Biochemist: The target is a Roadblock/LAMTOR2 domain-containing protein from Verrucomicrobiae: MNPQILSSSLAALRHTGSVFGVLLTKGREVLHQDTALPDDRLAELVANLDDIAYYFEQEKRRPDQISFGYDGGNLLLFLRGDLRLLLLHHQVDEVDDLAAAATGFLKDHAMSALVEQWALERSSA

The starting binder is a nanobody: EVQLQASGGGLVQAGGSLRLSCAASGRTFGIIASAWFRQAPGKEREFVTAIFWLAGIASYTDSVKGRFTISRDNAKNTVYLEMNSLKPEDTAVYYCATLVRSRRKSLSDEERYDYWGQGTQVTVSS

Predicted starting complex, target first:
Amino acid sequence: MNPQILSSSLAALRHTGSVFGVLLTKGREVLHQDTALPDDRLAELVANLDDIAYYFEQEKRRPDQISFGYDGGNLLLFLRGDLRLLLLHHQVDEVDDLAAAATGFLKDHAMSALVEQWALERSSA
Amino acid sequence: EVQLQASGGGLVQAGGSLRLSCAASGRTFGIIASAWFRQAPGKEREFVTAIFWLAGIASYTDSVKGRFTISRDNAKNTVYLEMNSLKPEDTAVYYCATLVRSRRKSLSDEERYDYWGQGTQVTVSS
Repeated sequence: MNPQILSSSLAALRHTGSVFGVLLTKGREVLHQDTALPDDRLAELVANLDDIAYYFEQEKRRPDQISFGYDGGNLLLFLRGDLRLLLLHHQVDEVDDLAAAATGFLKDHAMSALVEQWALERSSA
Repeated sequence: EVQLQASGGGLVQAGGSLRLSCAASGRTFGIIASAWFRQAPGKEREFVTAIFWLAGIASYTDSVKGRFTISRDNAKNTVYLEMNSLKPEDTAVYYCATLVRSRRKSLSDEERYDYWGQGTQVTVSS
């Protein structure tokens, strides 16, 4: 299993459509970020996403994806258990194309195994 | 560090409408969610509704679904509660609350909220 394959796939997502940010977390642990956010702003975003995910888990509504807008662009959030992928993007009409690309990334069984192994290695400190 | 001012309460006849406001000031950066709770005389305070500030996702207790609408205006740091088809059972002091620290608890759990307003009285007469 190769971390370079994961990094290449995340870079491909970053260059899809109008994407200007990519965030991948396991719970509140940041596995990958390619955003222009300072650390304190990133931590607040992660906390917000974790609370939103927890809300849907408690409501027994478990959407695979959530799309919503904000003053700086659009957010497309993918939920797979405690794995969260967020794409920041500008063009609201590209959501279906971005969802297809992100779903392909998330359904890759090798990518899922690499993400879990990569998270375990990063948390060994 | 967040101060909340609830307003917009009053006396209204059954079937009427009111709009409550909850203005936040101080260190409002990083607010995750806001909620309304209410307390009728002689009863425990109960959850009414909440909204996530980032996503605008709202949750409602069953007794107010379809009648109450929560919204937010992030530019004004203000959350609104539009209450329609009011019933005498809605009579209570309405408190707004905000969540700034992530806690894996239900939005309906009052212990989740870090800051509370003083409340505004809503009275619905027959």

Where do they meet?

Structural biologist: The structures and binding effects here are all computed, not measured. Numbering runs sequentially along each chain, with no antibody scheme. The site centres on a target helix bearing acidic Glu44, Asp50 and Asp51 and aromatic Tyr54, Tyr55 and Phe56, beside strand residues Phe68, Tyr70 and Leu75. The binder's CDR1 lies near Glu44, CDR2 covers the hydrophobic surface, and CDR3 reaches the aspartates.

Biochemist: What does the first step, L99N in CDR3, do?

Structural biologist: It is predicted to improve binding and is carried forward. Leucine only grazes the target's Asp51, whereas asparagine hydrogen-bonds to it. The binder also gains hydrogen bonds from Ser102 to target Asp50 and from the Arg103 backbone to Asp51. An amide probably suits this acidic spot better than a hydrocarbon.

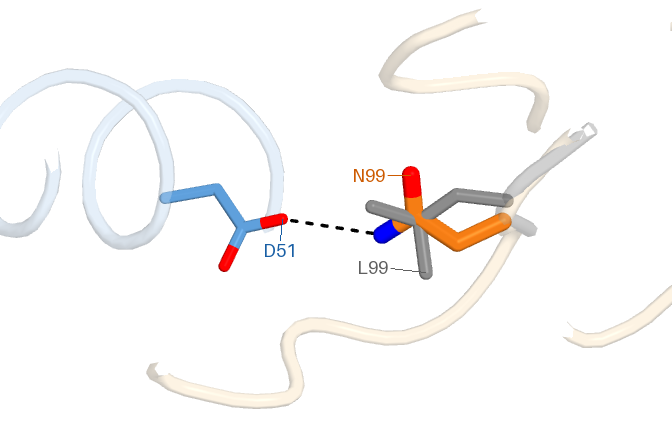
L99N beside target Asp51, with the old side chain gray, the new one orange and target residues blue. Dashes in these pictures mark polar contacts in a single prediction; the discussion ignores those that don't recur across predictions.

Biochemist: And S102W, in the same loop?

Structural biologist: This edit is predicted to impair binding severely, so serine stays. Ser102 hydrogen-bonds to the target's Arg28, Asp50 and Asp51 and rests against Ala47. Tryptophan yields no reliable placement, so crowding by its large ring is only an inference.

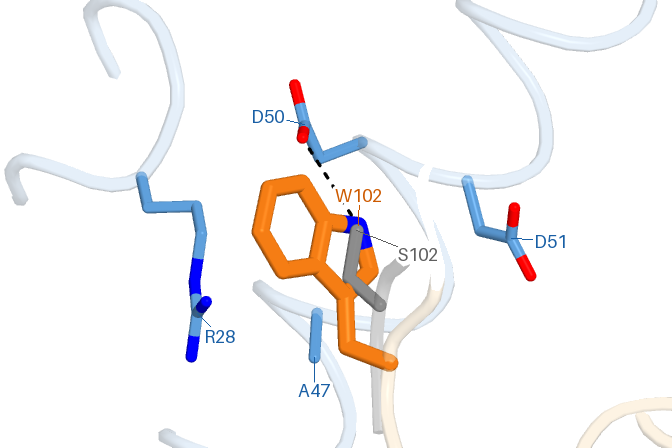
S102W with target Arg28, Ala47, Asp50 and Asp51.

Biochemist: How does L54F in CDR2 fare?

Structural biologist: It is predicted to impair binding and is dropped. Leucine nestles against the target's Asn48, Phe68, Tyr70 and Leu75. Phenylalanine reaches Leu45 there but loses Tyr70. Both side chains are hydrophobic, so the flat ring may simply fit less well.

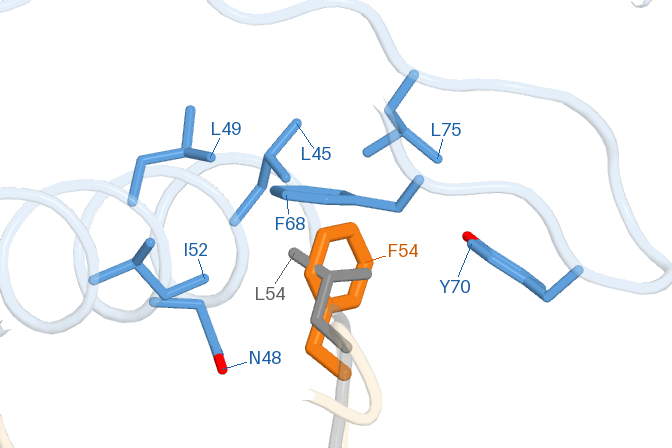
L54F among target Leu45, Asn48, Phe68, Tyr70 and Leu75.

Biochemist: What about G30H in CDR1?

Structural biologist: Predicted binding is about the same, and glycine remains. It scarcely reaches the target's Glu44, while histidine lies against that residue and hydrogen-bonds to it. The contacts don't explain why this brings no gain.

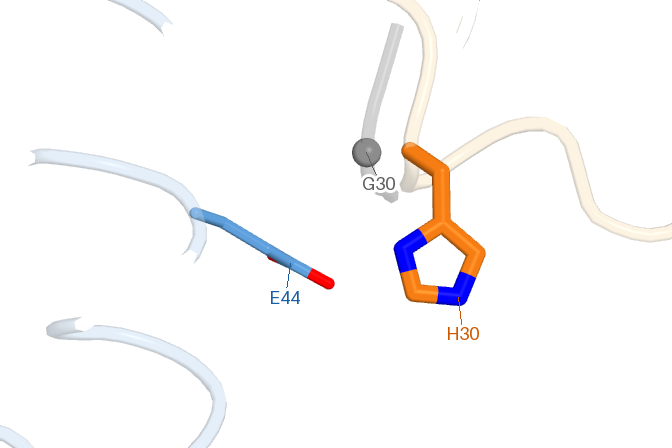
G30H next to target Glu44.

Biochemist: What happens with L54Q?

Structural biologist: Glutamine is predicted to impair binding greatly, so leucine is retained. Of leucine's target partners, Tyr70 remains, while Asn48, Phe68 and Leu75 are lost. The binder's Ile57 gains contact with target Tyr55, but its Arg103 loses the backbone bond to Asp51. A polar amide seems poorly matched to this largely nonpolar patch.

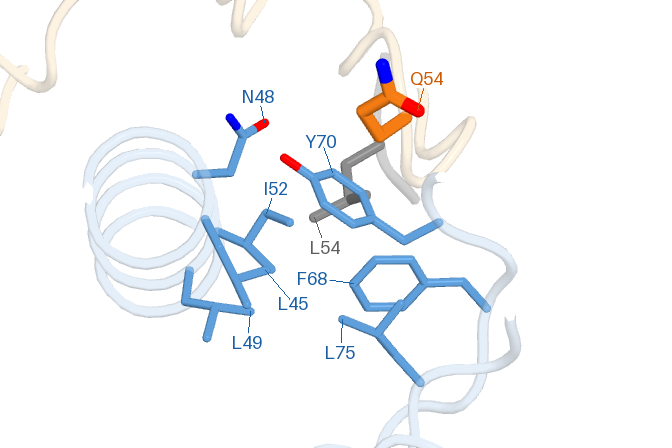
L54Q among target Asn48, Phe68, Tyr70 and Leu75.

Biochemist: And S102K?

Structural biologist: That is predicted to impair binding sharply and is discarded. No dependable binding geometry emerges to compare with serine's hydrogen bonds. Lysine might seem suited to the target's aspartates, but its length, or its charge near the target's Arg28, may get in the way.

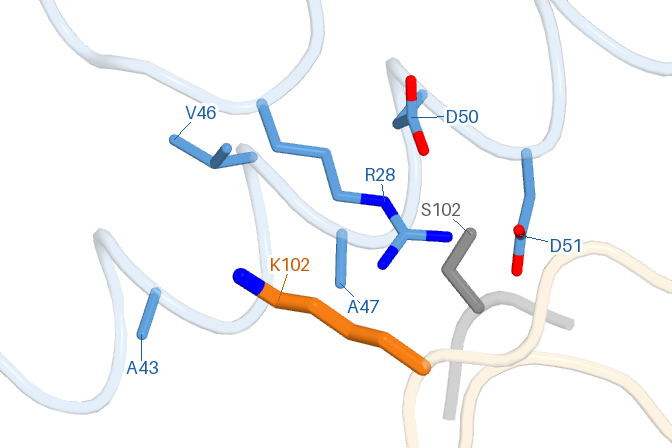
S102K with target Arg28, Ala47, Asp50 and Asp51.

Biochemist: What does S102Y do?

Structural biologist: Tyrosine is predicted to impair binding too, though less drastically, and is not kept. It preserves a hydrogen bond to the target's Asp50 but merely leans on Arg28, Ala47 and Asp51. The binder's Ile32 also loses its contacts with the target helix, suggesting that bulk at 102 disturbs neighbouring packing.

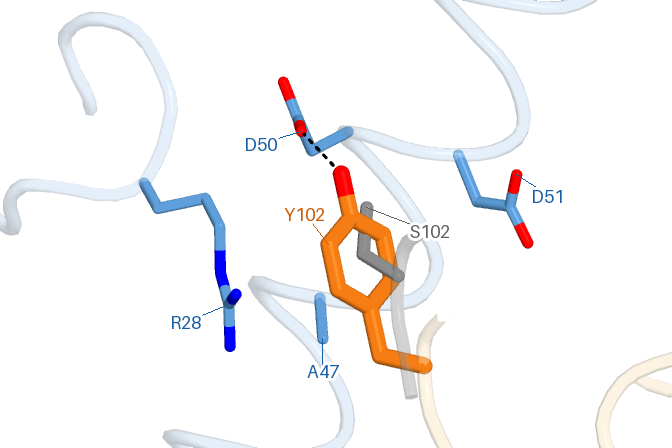
S102Y with target Arg28, Ala47, Asp50 and Asp51.

Biochemist: How about R112K in CDR3?

Structural biologist: This step is predicted to improve binding, and it joins L99N in the best design so far. Arginine and lysine each form a salt bridge with the target's Asp51, so the contacts leave the gain unexplained.

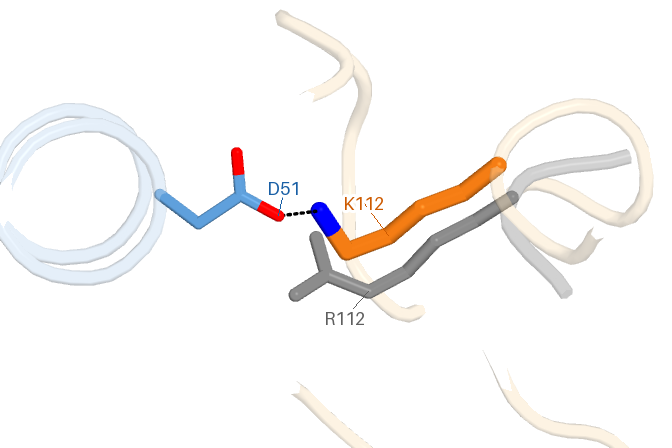
R112K beside target Asp51.

Biochemist: And F29S in CDR1?

Structural biologist: Serine here is predicted to improve binding and is also carried forward. Phenylalanine lies against the target's Glu44, whereas serine hydrogen-bonds to it. A hydroxyl is plausibly a better neighbour for a carboxylate than a nonpolar ring is.

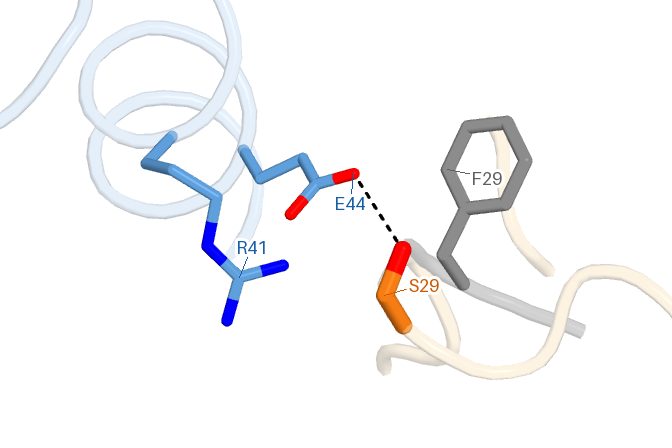
F29S near target Arg41 and Glu44.

Biochemist: What comes of R104H in CDR3?

Structural biologist: Little changes in predicted binding, so arginine stays. It forms a salt bridge with the target's Asp50 and a backbone hydrogen bond with Tyr54, but sits near the target's positive Arg28 and Arg84. Histidine hydrogen-bonds to Asp50 and keeps the packing against Tyr54, without the backbone bond. Lost attraction and relieved repulsion may cancel.

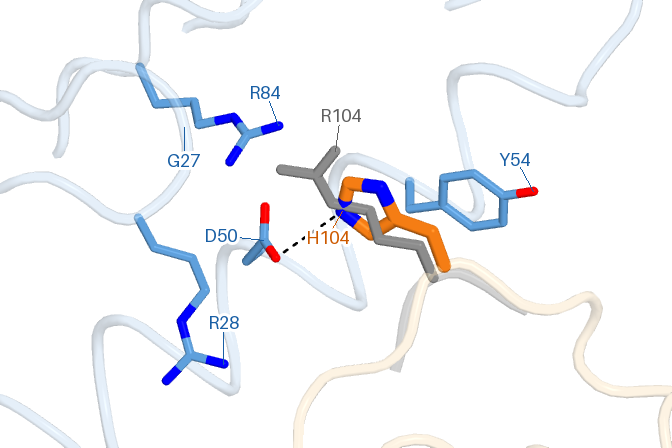
R104H with target Arg28, Asp50, Tyr54 and Arg84.

Biochemist: And A55I in CDR2?

Structural biologist: It leaves predicted binding essentially unchanged and is not adopted. Alanine touches the target's Phe68, and isoleucine adds Ile52, while the binder's Ser102 gains a backbone hydrogen bond to target Arg28. There appears to be room here, but little reward for filling it.

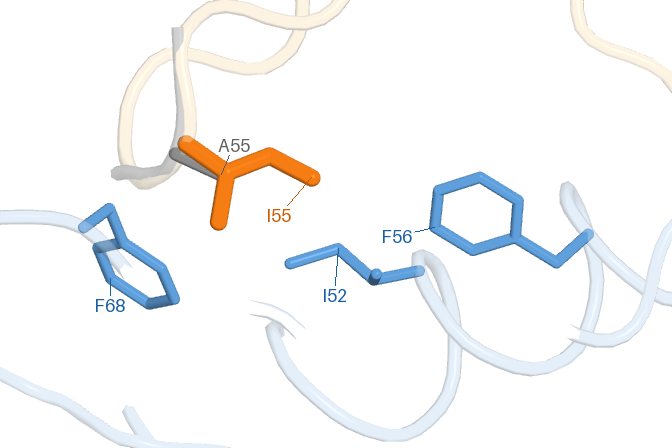
A55I near target Ile52, Phe56 and Phe68.

Biochemist: What about S29T?

Structural biologist: The prediction is level with the best design so far, which keeps serine. Threonine likewise hydrogen-bonds to the target's Glu44, and binder Ser102 again picks up the backbone bond to Arg28. Either hydroxyl seems to serve.

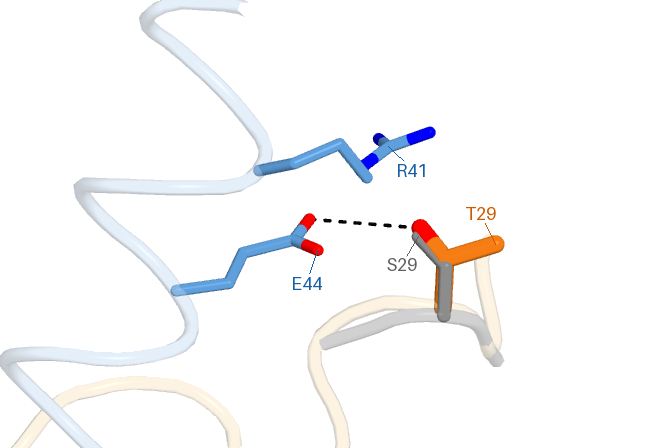
S29T near target Arg41 and Glu44.

Biochemist: How does I32F in CDR1 turn out?

Structural biologist: The edit is predicted to impair binding and is set aside. Isoleucine sits against the target's Ala47, Asn48 and Asp51, and phenylalanine loses Asp51. The binder's Ser29 and Ser102 also lose their hydrogen bonds to Glu44 and Asp50 respectively, and its Leu54 parts from Leu75. The ring may nudge the loops out of position.

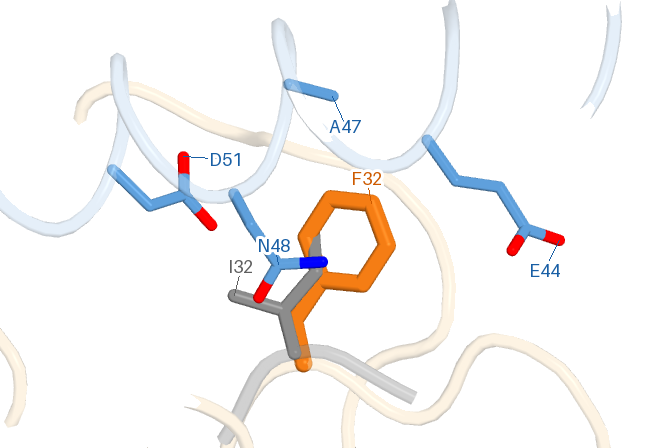
I32F with target Glu44, Ala47, Asn48 and Asp51.

Biochemist: And S29R?

Structural biologist: Binding is predicted to stay much the same, so serine remains. Arginine replaces the hydrogen bond with salt bridges to the target's Asp40 and Glu44, but presses against its Arg41. That like charge may offset the attraction.

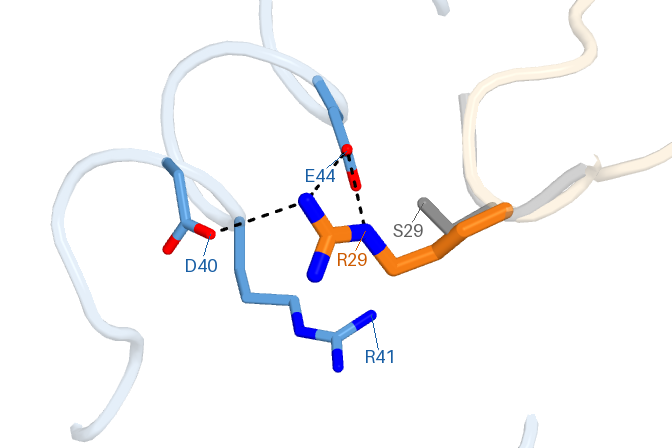
S29R near target Asp40, Arg41 and Glu44.

Biochemist: What does L54S do?

Structural biologist: It is predicted to impair binding, and leucine stays. Serine hydrogen-bonds to the target's Asn48 but gives up the packing against Phe68, Tyr70 and Leu75. Even with a backbone bond gained between binder Ser102 and target Arg28, polar contacts apparently cannot replace that hydrophobic fit.

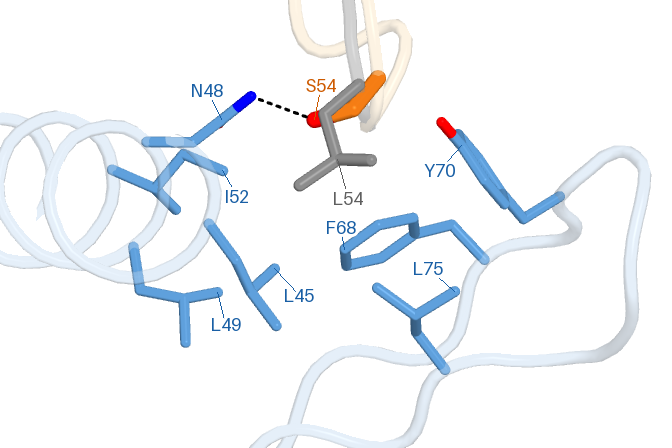
L54S among target Asn48, Phe68, Tyr70 and Leu75.

Biochemist: Which design is best overall?

Structural biologist: The one combining F29S, L99N and R112K: EVQLQASGGGLVQAGGSLRLSCAASGRTSGIIASAWFRQAPGKEREFVTAIFWLAGIASYTDSVKGRFTISRDNAKNTVYLEMNSLKPEDTAVYYCATNVRSRRKSLSDEEKYDYWGQGTQVTVSS

Together these edits are predicted to improve binding greatly over the start, with moderate confidence in the modelled interface.

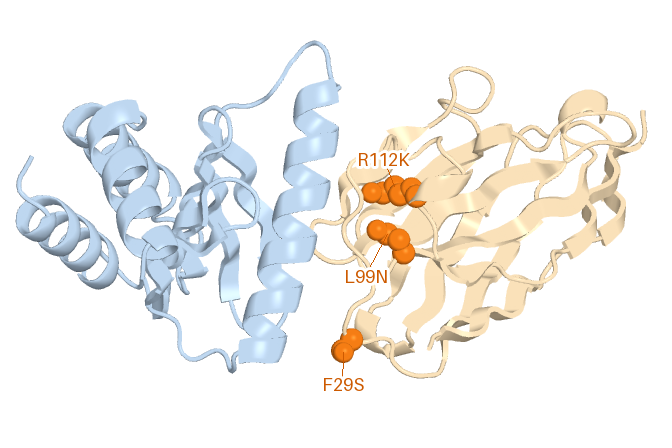
The final complex, with the target pale blue, the binder pale orange and the side chains changed by F29S, L99N and R112K as orange spheres.

Biochemist: So what does this target want from a binder?

Structural biologist: The predictions favor polar partners along its acidic helix. Target Asp51 is the hub, engaging the binder's Asn99, Ser102, Lys112 and Arg103 backbone. Target Asp50 accepts arginine or histidine at binder position 104, and Glu44 is served about equally by serine, threonine or arginine at 29.

For the hydrophobic surface, they favor leucine at binder position 54, against the target's Phe68, Tyr70 and Leu75. The binder's Phe52, Ile57, Ser59 and Leu107 surround target Tyr55, though no step tests them.

They argue against long or bulky side chains at binder position 102, phenylalanine at 29, 32 or 54, and polar residues at 54. Extra contacts at 30 or 55 bring no predicted gain, so fit and matching chemistry seem to matter more than simply touching more of the target.